# Designing a nanobody against a HARE-type helix-turn-helix domain

An arginine stood out from the mostly helical binding site on this target, an HTH HARE-type domain-containing protein from Mycoplasmatota. Its side chain offered both a charged tip and a long aliphatic stem, with a tyrosine and a glycine close by on the same helix.

Target sequence: MKTMLDLAIEFLSENKDQDYEFDQIFNHVEENLKSSWEANFVSDRNNYEQVRTKKLGELYRLLTVDGSFIRTHEGLWQLNQQKFN

Starting nanobody: EVQLVESGGGLVQAGGSLRLSCAASGFTFDDLDFYWYRQAPGKEREWVAAIFLDDYPMYADSVKGRFTISRDNSKNTVYLQMNSLKPEDTAVYYCNVLSFRGDFDYDDYWGQGTQVTVSS

Predicted complex (target, then binder):
Amino acid sequence: MKTMLDLAIEFLSENKDQDYEFDQIFNHVEENLKSSWEANFVSDRNNYEQVRTKKLGELYRLLTVDGSFIRTHEGLWQLNQQKFN
Amino acid sequence: EVQLVESGGGLVQAGGSLRLSCAASGFTFDDLDFYWYRQAPGKEREWVAAIFLDDYPMYADSVKGRFTISRDNSKNTVYLQMNSLKPEDTAVYYCNVLSFRGDFDYDDYWGQGTQVTVSS
């Protein structure tokens, strides 16, 4: 199973000359992990929307604290090319 | 001894405004993500807004452009400014806090809720 980190790097690597909105990265992550989140975190007390909103927060923290990513002054995201060259 | 105290709810006419507050106290760490949820009678609880690291806000589509979430870090208080209120916004509004001990290790806390009623 690919991690959230793996998927974020994968998405940004496919289009290295472009910067992306957070939501575009999250949509890619969600498409790949939704079934796992439903299986592991959705419950009678924690519906999918609640799980998803916490995953938004997890991705945001990952992008902001991990050295693989750079936020542009316009609020878009790209890979830190020094970490991949 | 962790406490979340919501306030600011009430009765308001359609088109009016309210500001909700959620004061968080008793947390050992200041690394908090705040969420607002709401629940109308007979419906599932739904997400409204969140504010993350660096005061980064996110909103449900149904409230974008009308609601604004903000945080006063000196008071550990989050606000929800609700403008252009509609009868469909009638619900109990809940504050939800994730209190982080590390980047991804957290405890989950809920407030008691505050009633917002929007009359036509």

All structures and effects on binding described here were computed, not measured, and may be mistaken. Numbering runs sequentially along each chain, with no antibody scheme. Every mutation was in the nanobody, and each mutant was compared with the parent, the best design up to that point.

## The charged contacts

In the starting model, the binder's Asp31 and Asp33 in CDR1 formed salt bridges with that arginine, Arg61. CDR2 covered the target's Leu56, Gly57 and Tyr60, while CDR3 stretched from its Lys54 to Leu62.

The mutant carrying D31S, D33N, Y56K and F104I ranked worse. Both CDR1 salt bridges disappeared: Ser31 found no lasting partner, and Asn33 hydrogen-bonded to the target's Gly57 backbone instead. The binder's Lys56 still lay against Tyr60, but Ile104 gave up the contact with Leu62. Leaving Arg61 without these countercharges was a plausible cost, though no mutation was isolated.

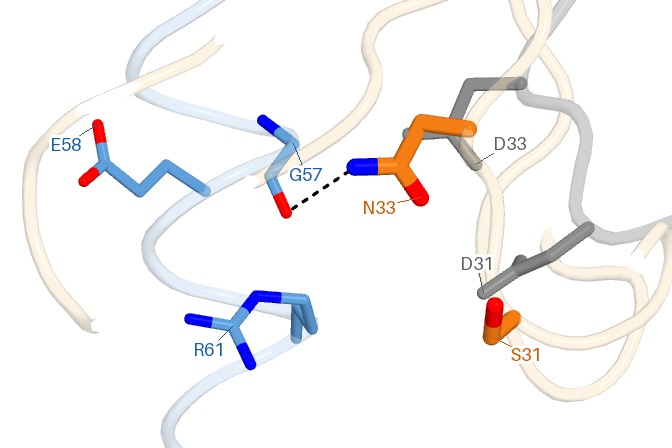
D33N and D31S near the target's Gly57, Glu58 and Arg61, with old side chains in gray, new ones in orange and target residues in blue. In every panel, a dashed line is a polar contact in that particular model; a bond that most other predictions lack is treated as absent in the text.

Y56A with D108S was predicted to impair binding severely. Ala56 in CDR2 still touched the target's Tyr60, though with only a methyl group, and Ser108 in CDR3 lost the salt bridge to Lys54. Either the smaller contact surface or the missing charge could have been responsible.

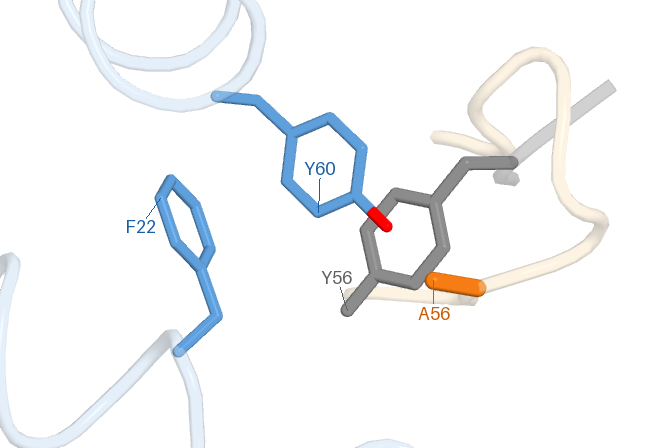
Y56A beside the target's Phe22 and Tyr60.

## CDR2 and the edges of the site

M58Y, in CDR2, made a poorer predicted binder. Methionine had nestled against the target's Phe22 and Leu56. Tyrosine kept Leu56 but traded Phe22 for a hydrogen bond to Asp23, which apparently did not repay the lost nonpolar contact.

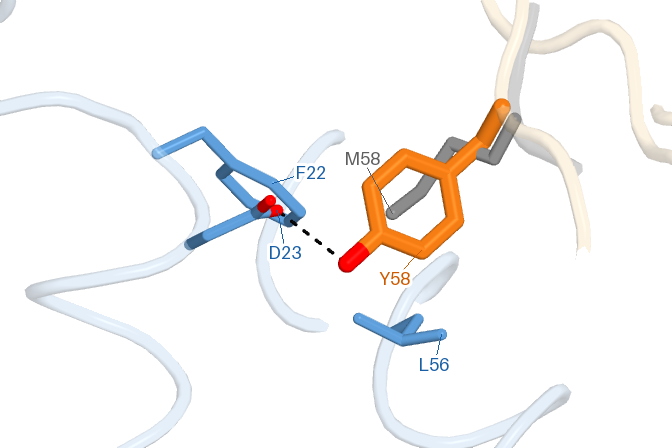
M58Y among the target's Phe22, Asp23 and Leu56.

Together, D33L, F52L, M58I and F100W ranked far lower. Leu33 rested on the target's Gly57 and could not form the Arg61 salt bridge, while in CDR2 Leu52 lost Leu56 and Ile58 lost Phe22. Trp100 in CDR3 added a contact with Glu58, but the binder's Phe104 came away from Leu62.

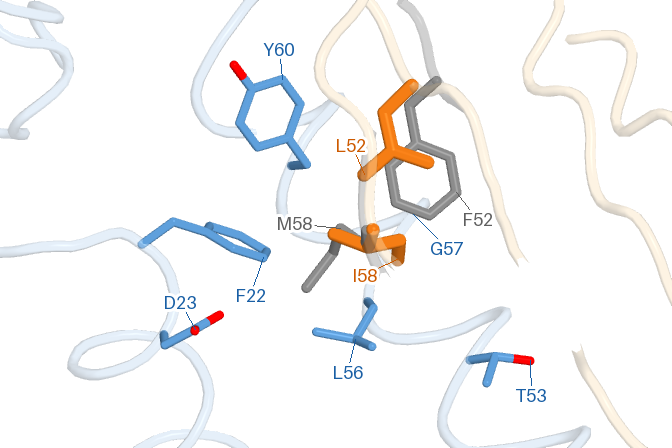
F52L and M58I with the target's Phe22, Leu56, Gly57 and Tyr60.

The pair D54V and D103E was predicted to be deleterious. Val54 in CDR2 gave up a salt bridge to the target's Arg71. In CDR3, Asp103 had only grazed Arg61 and Val65. The longer glutamate settled against Val65 but brought its charge near the target's Asp66, where repulsion may have contributed.

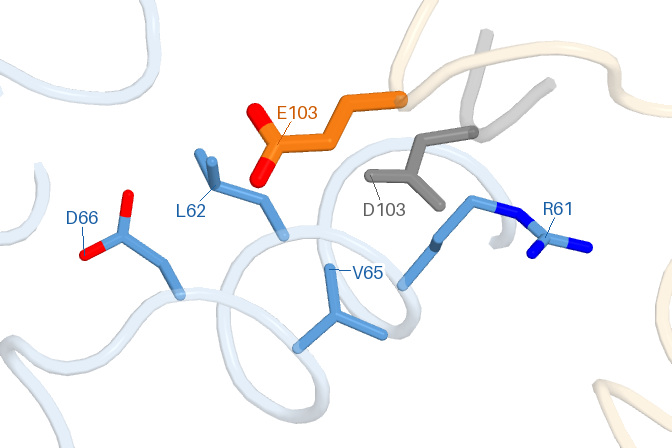
D103E near the target's Arg61, Val65 and Asp66.

Combining D33E, L53I, M58L and F100W gave a design that ranked worse. Despite its charge, Glu33 lay against the target's Gly57 without bridging to Arg61. In CDR2, Ile53 kept Tyr60 and Thr64 but lost Arg61, and Leu58 lost Phe22. Trp100 again reached Glu58, and the binder's Phe104 again left Leu62.

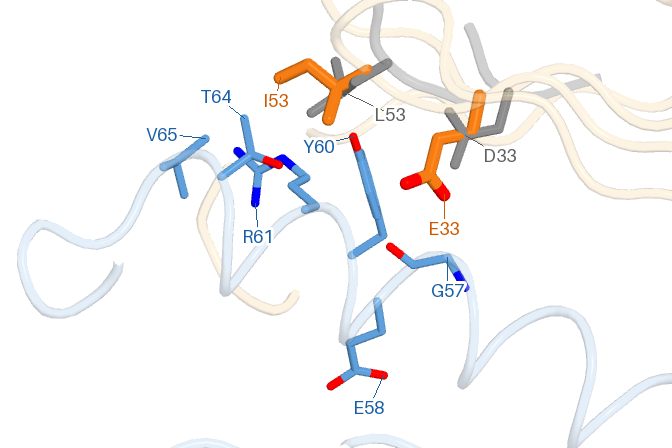
L53I and D33E around the target's Gly57, Tyr60, Arg61 and Thr64.

## The helix face around Thr53 and Gly57

F52G alone was predicted to be strongly deleterious. The phenylalanine had covered the target's Leu56, Gly57 and Tyr60, and without it the nanobody could not be placed reliably. A glycine leaves a flat patch on a helix, and the ring probably served to fill it.

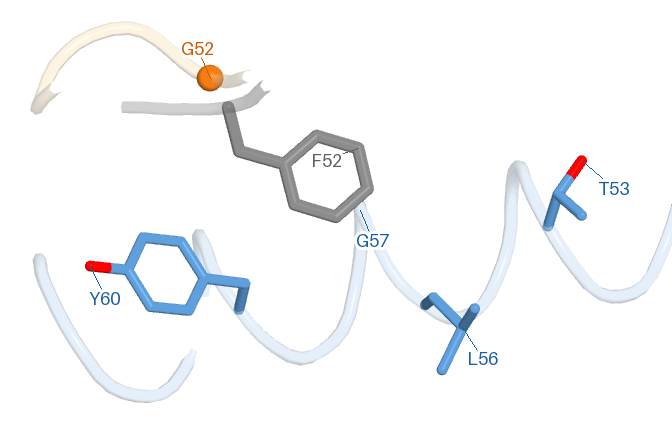
F52G, laid onto the parent's pose, opposite the target's Leu56, Gly57 and Tyr60.

A mutant with Y35F, F52W, M58T and Y106V ranked much lower. In the parent, Tyr35 in CDR1 touched the target's Thr53, and Tyr106 in CDR3 brushed Lys54 and Glu58. No dependable complex emerged. Tryptophan may have been too bulky to replace Phe52, but the other mutations could equally have been at fault.

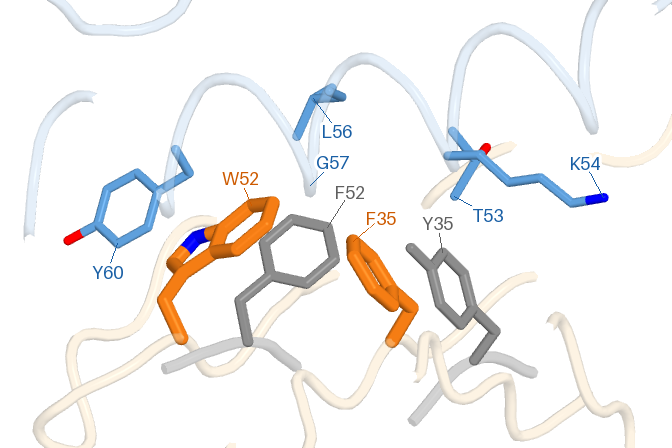
F52W and Y35F with the target's Thr53, Leu56, Gly57 and Tyr60.

Y35I was predicted to improve binding, and this mutant became the parent. Isoleucine kept the contact with the target's Thr53, which the framework's Tyr37 now joined, and the binder's Met58 took over Tyr60 from Phe52. The smaller side chain may have let the surfaces settle together more comfortably. The salt bridge from the binder's Asp54 to Arg71 disappeared, suggesting that it was dispensable.

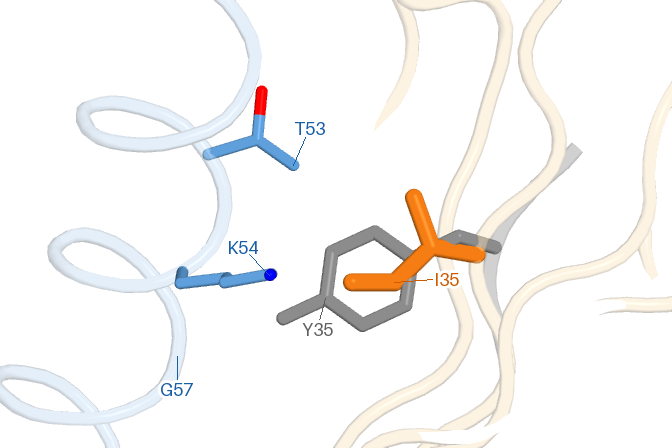
Y35I facing the target's Thr53, Lys54 and Gly57.

F52M, M58D, F100V and D103K together made a far poorer predicted binder, whose position on the target was uncertain. The set removed the rings that had met the target's Leu56, Gly57 and Arg61, replaced a nonpolar contact with an acid, and put a positive charge where Asp103 had skirted Arg61. Their separate effects could not be judged.

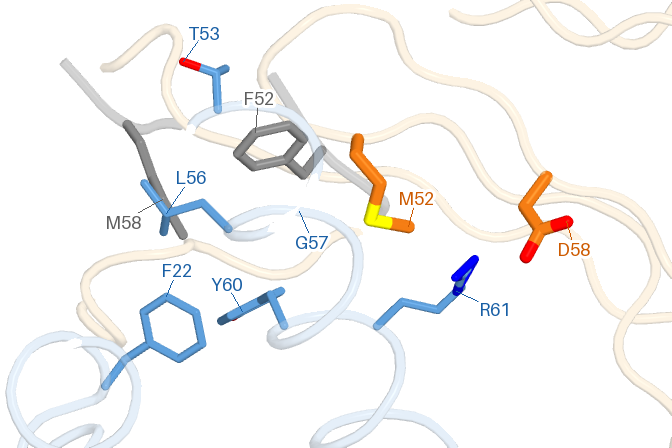
F52M and M58D near the target's Phe22, Leu56, Gly57 and Tyr60.

## Around Tyr60, Arg61 and Thr64

L53V ranked far worse. The binder's leucine had spanned the target's Tyr60, Arg61 and Thr64, whereas valine, one carbon shorter, missed Thr64. Nearby, the binder's Met58 lost Tyr60 and Phe104 lost a contact with Arg61. Reach seemed to matter here, although the penalty was large for such modest changes.

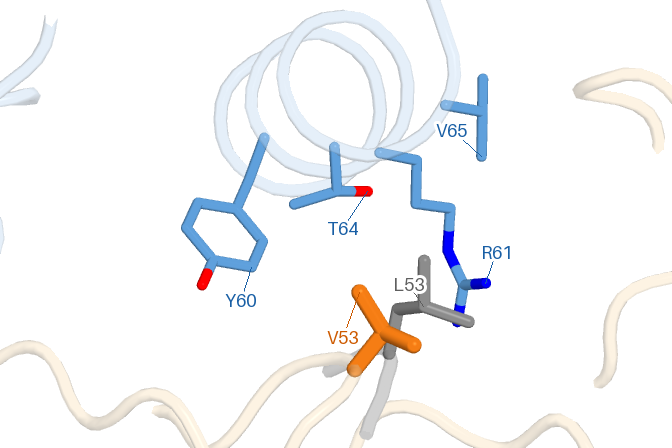
L53V beside the target's Tyr60, Arg61 and Thr64.

M58L with F100L was predicted to impair binding greatly. The parent's Met58 had touched the target's Phe22, Leu56 and Tyr60, and its Phe100 had lain against Arg61. Both replacements stayed hydrophobic, yet no trustworthy pose remained, so there were no new contacts to explain the result.

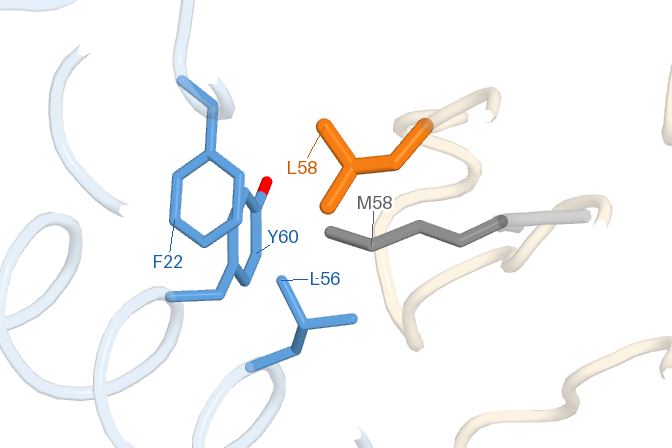
M58L with the target's Phe22, Leu56 and Tyr60.

On its own, D33F ranked lower. The ring sat on the target's Gly57, the salt bridge to Arg61 vanished, and the binder's Leu53 pulled away from Tyr60 and Arg61. Along with the earlier mutants at position 33, this suggested that touching Gly57 was a poor substitute for pairing with the arginine.

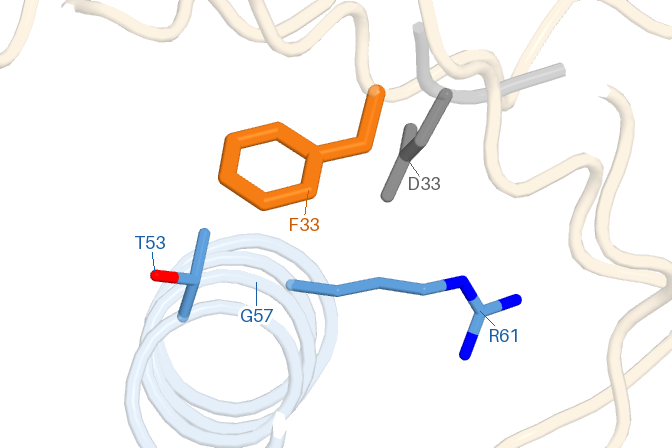
D33F near the target's Thr53, Gly57 and Arg61.

The set L53D, Y56V, F100Q and F104L was predicted to be highly deleterious, and yielded no reliable binding geometry. All the replaced side chains had lain against the target between Tyr60 and Thr64. Making positions 53 and 100 polar while shrinking the others probably stripped away too much nonpolar surface.

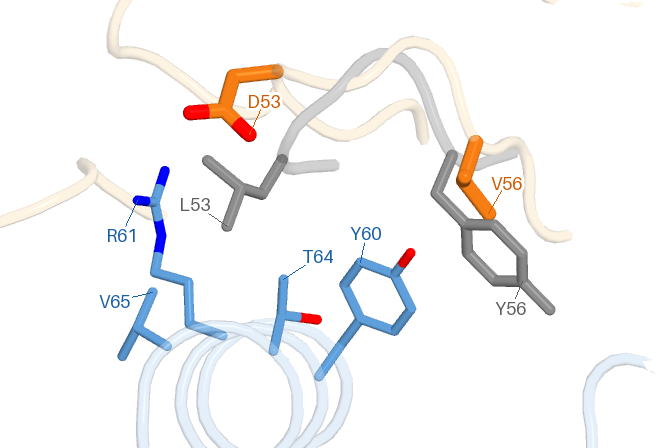
L53D and Y56V, laid onto the parent's pose, by the target's Tyr60, Arg61 and Thr64.

## CDR3 and the surface near Leu62 and Val65

G102S with D103I ranked higher, and both were carried forward. Position 102 had no persistent target contact before or after. Ile103, however, fitted against the target's Glu58, Arg61, Leu62 and Val65, a surface that aspartate had scarcely engaged. The binder's Phe104 let go of Arg61 and Leu62, while Tyr106 gained a hydrogen bond to Glu58. Covering this partly hydrophobic patch was the likelier source of the gain, though serine could have influenced the loop's shape.

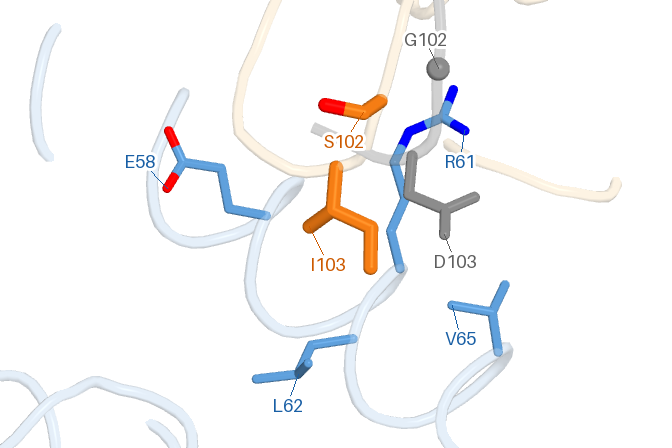
D103I and G102S near the target's Glu58, Arg61, Leu62 and Val65.

## The flanks of Arg61

L53I was predicted to be neutral and was not kept. Like leucine, isoleucine touched the target's Tyr60, Arg61 and Thr64. Set against the valine result, this suggested that length mattered more than branching.

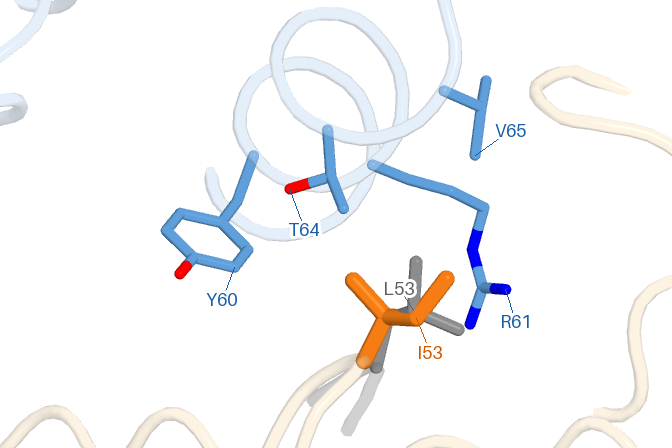
L53I against the target's Tyr60, Arg61 and Thr64.

F29S, D33E, L53I and F100L together made a better predicted binder, which became the parent. This time Glu33 both lay along the target's Arg61 and formed a salt bridge with it, while the binder's Asp31 lost its own. Ile53 and Leu100 preserved their predecessors' contacts, and position 29 in CDR1 remained without a stable partner. Elsewhere in the binder, Ile35 reached Lys54, Phe104 regained Leu62, and the Ile103 backbone hydrogen-bonded to Arg61. No single mutation could take the credit. D33E and F100L had each appeared in lower-ranked mutants, so their surroundings probably mattered.

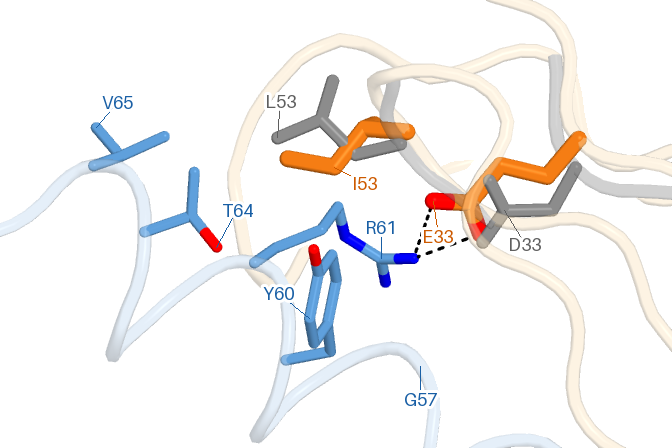
L53I and D33E with the target's Gly57, Tyr60, Arg61 and Thr64.

## The polar rim

Y56Q ranked about level with the parent, which was retained. Glutamine stayed against the target's Tyr60 and added hydrogen bonds to it and to Arg71. Such bonds compete with water, and these may only have offset the loss of the ring.

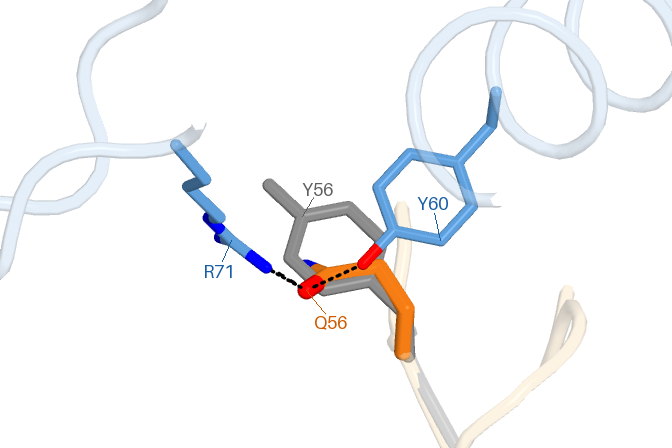
Y56Q beside the target's Tyr60 and Arg71.

M58R with Y106Q left predicted binding essentially unchanged and was not adopted. Arg58 exchanged contacts with the target's Phe22 and Tyr60 for a salt bridge to Asp23, while the binder's Tyr56 picked up Phe22. Gln106 left Lys54 and Glu58 to hydrogen-bond with Arg61. The gains and losses may have cancelled.

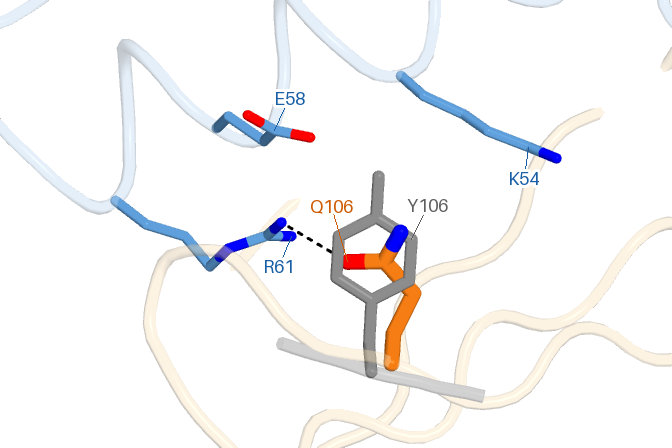
Y106Q among the target's Lys54, Glu58 and Arg61.

## The whole interface

The best design carried F29S, D33E, Y35I, L53I, F100L, G102S and D103I. It ranked far better than the start, and its interface was predicted with confidence.

Final nanobody: EVQLVESGGGLVQAGGSLRLSCAASGFTSDDLEFIWYRQAPGKEREWVAAIFIDDYPMYADSVKGRFTISRDNSKNTVYLQMNSLKPEDTAVYYCNVLSLRSIFDYDDYWGQGTQVTVSS

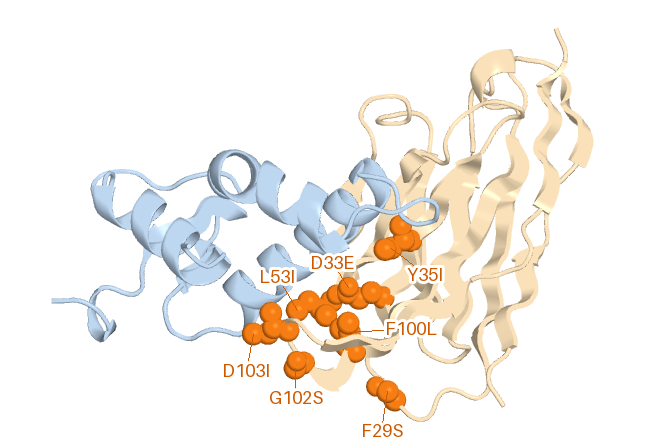
The final complex, with the target in pale blue, the binder in pale orange and side chains that differ from the start as orange spheres.

The predictions favored a binder that met both the charge and the stem of the target's Arg61, with an acid at binder position 33 forming a salt bridge and hydrophobic side chains at 53, 100 and 103 around it. Position 53 did best with leucine or isoleucine, long enough to reach Thr64, and Ile103 extended the coverage to Leu62 and Val65.

Along the same helix, the preferred binder residues were phenylalanine at 52 over the target's Leu56 and Gly57, and isoleucine at 35 against Thr53. Nothing tried surpassed methionine at 58, near the target's Phe22. Keeping the binder's Asp108 paired with Lys54 looked prudent, though it was never tested alone.

The predictions argued against removing the ring at 52, shortening 53 or neutralizing 33, and less firmly against an acid at 103 near the target's Asp66. Extra polar contacts at the rim, with the target's Asp23 or Arg71, brought no predicted gain.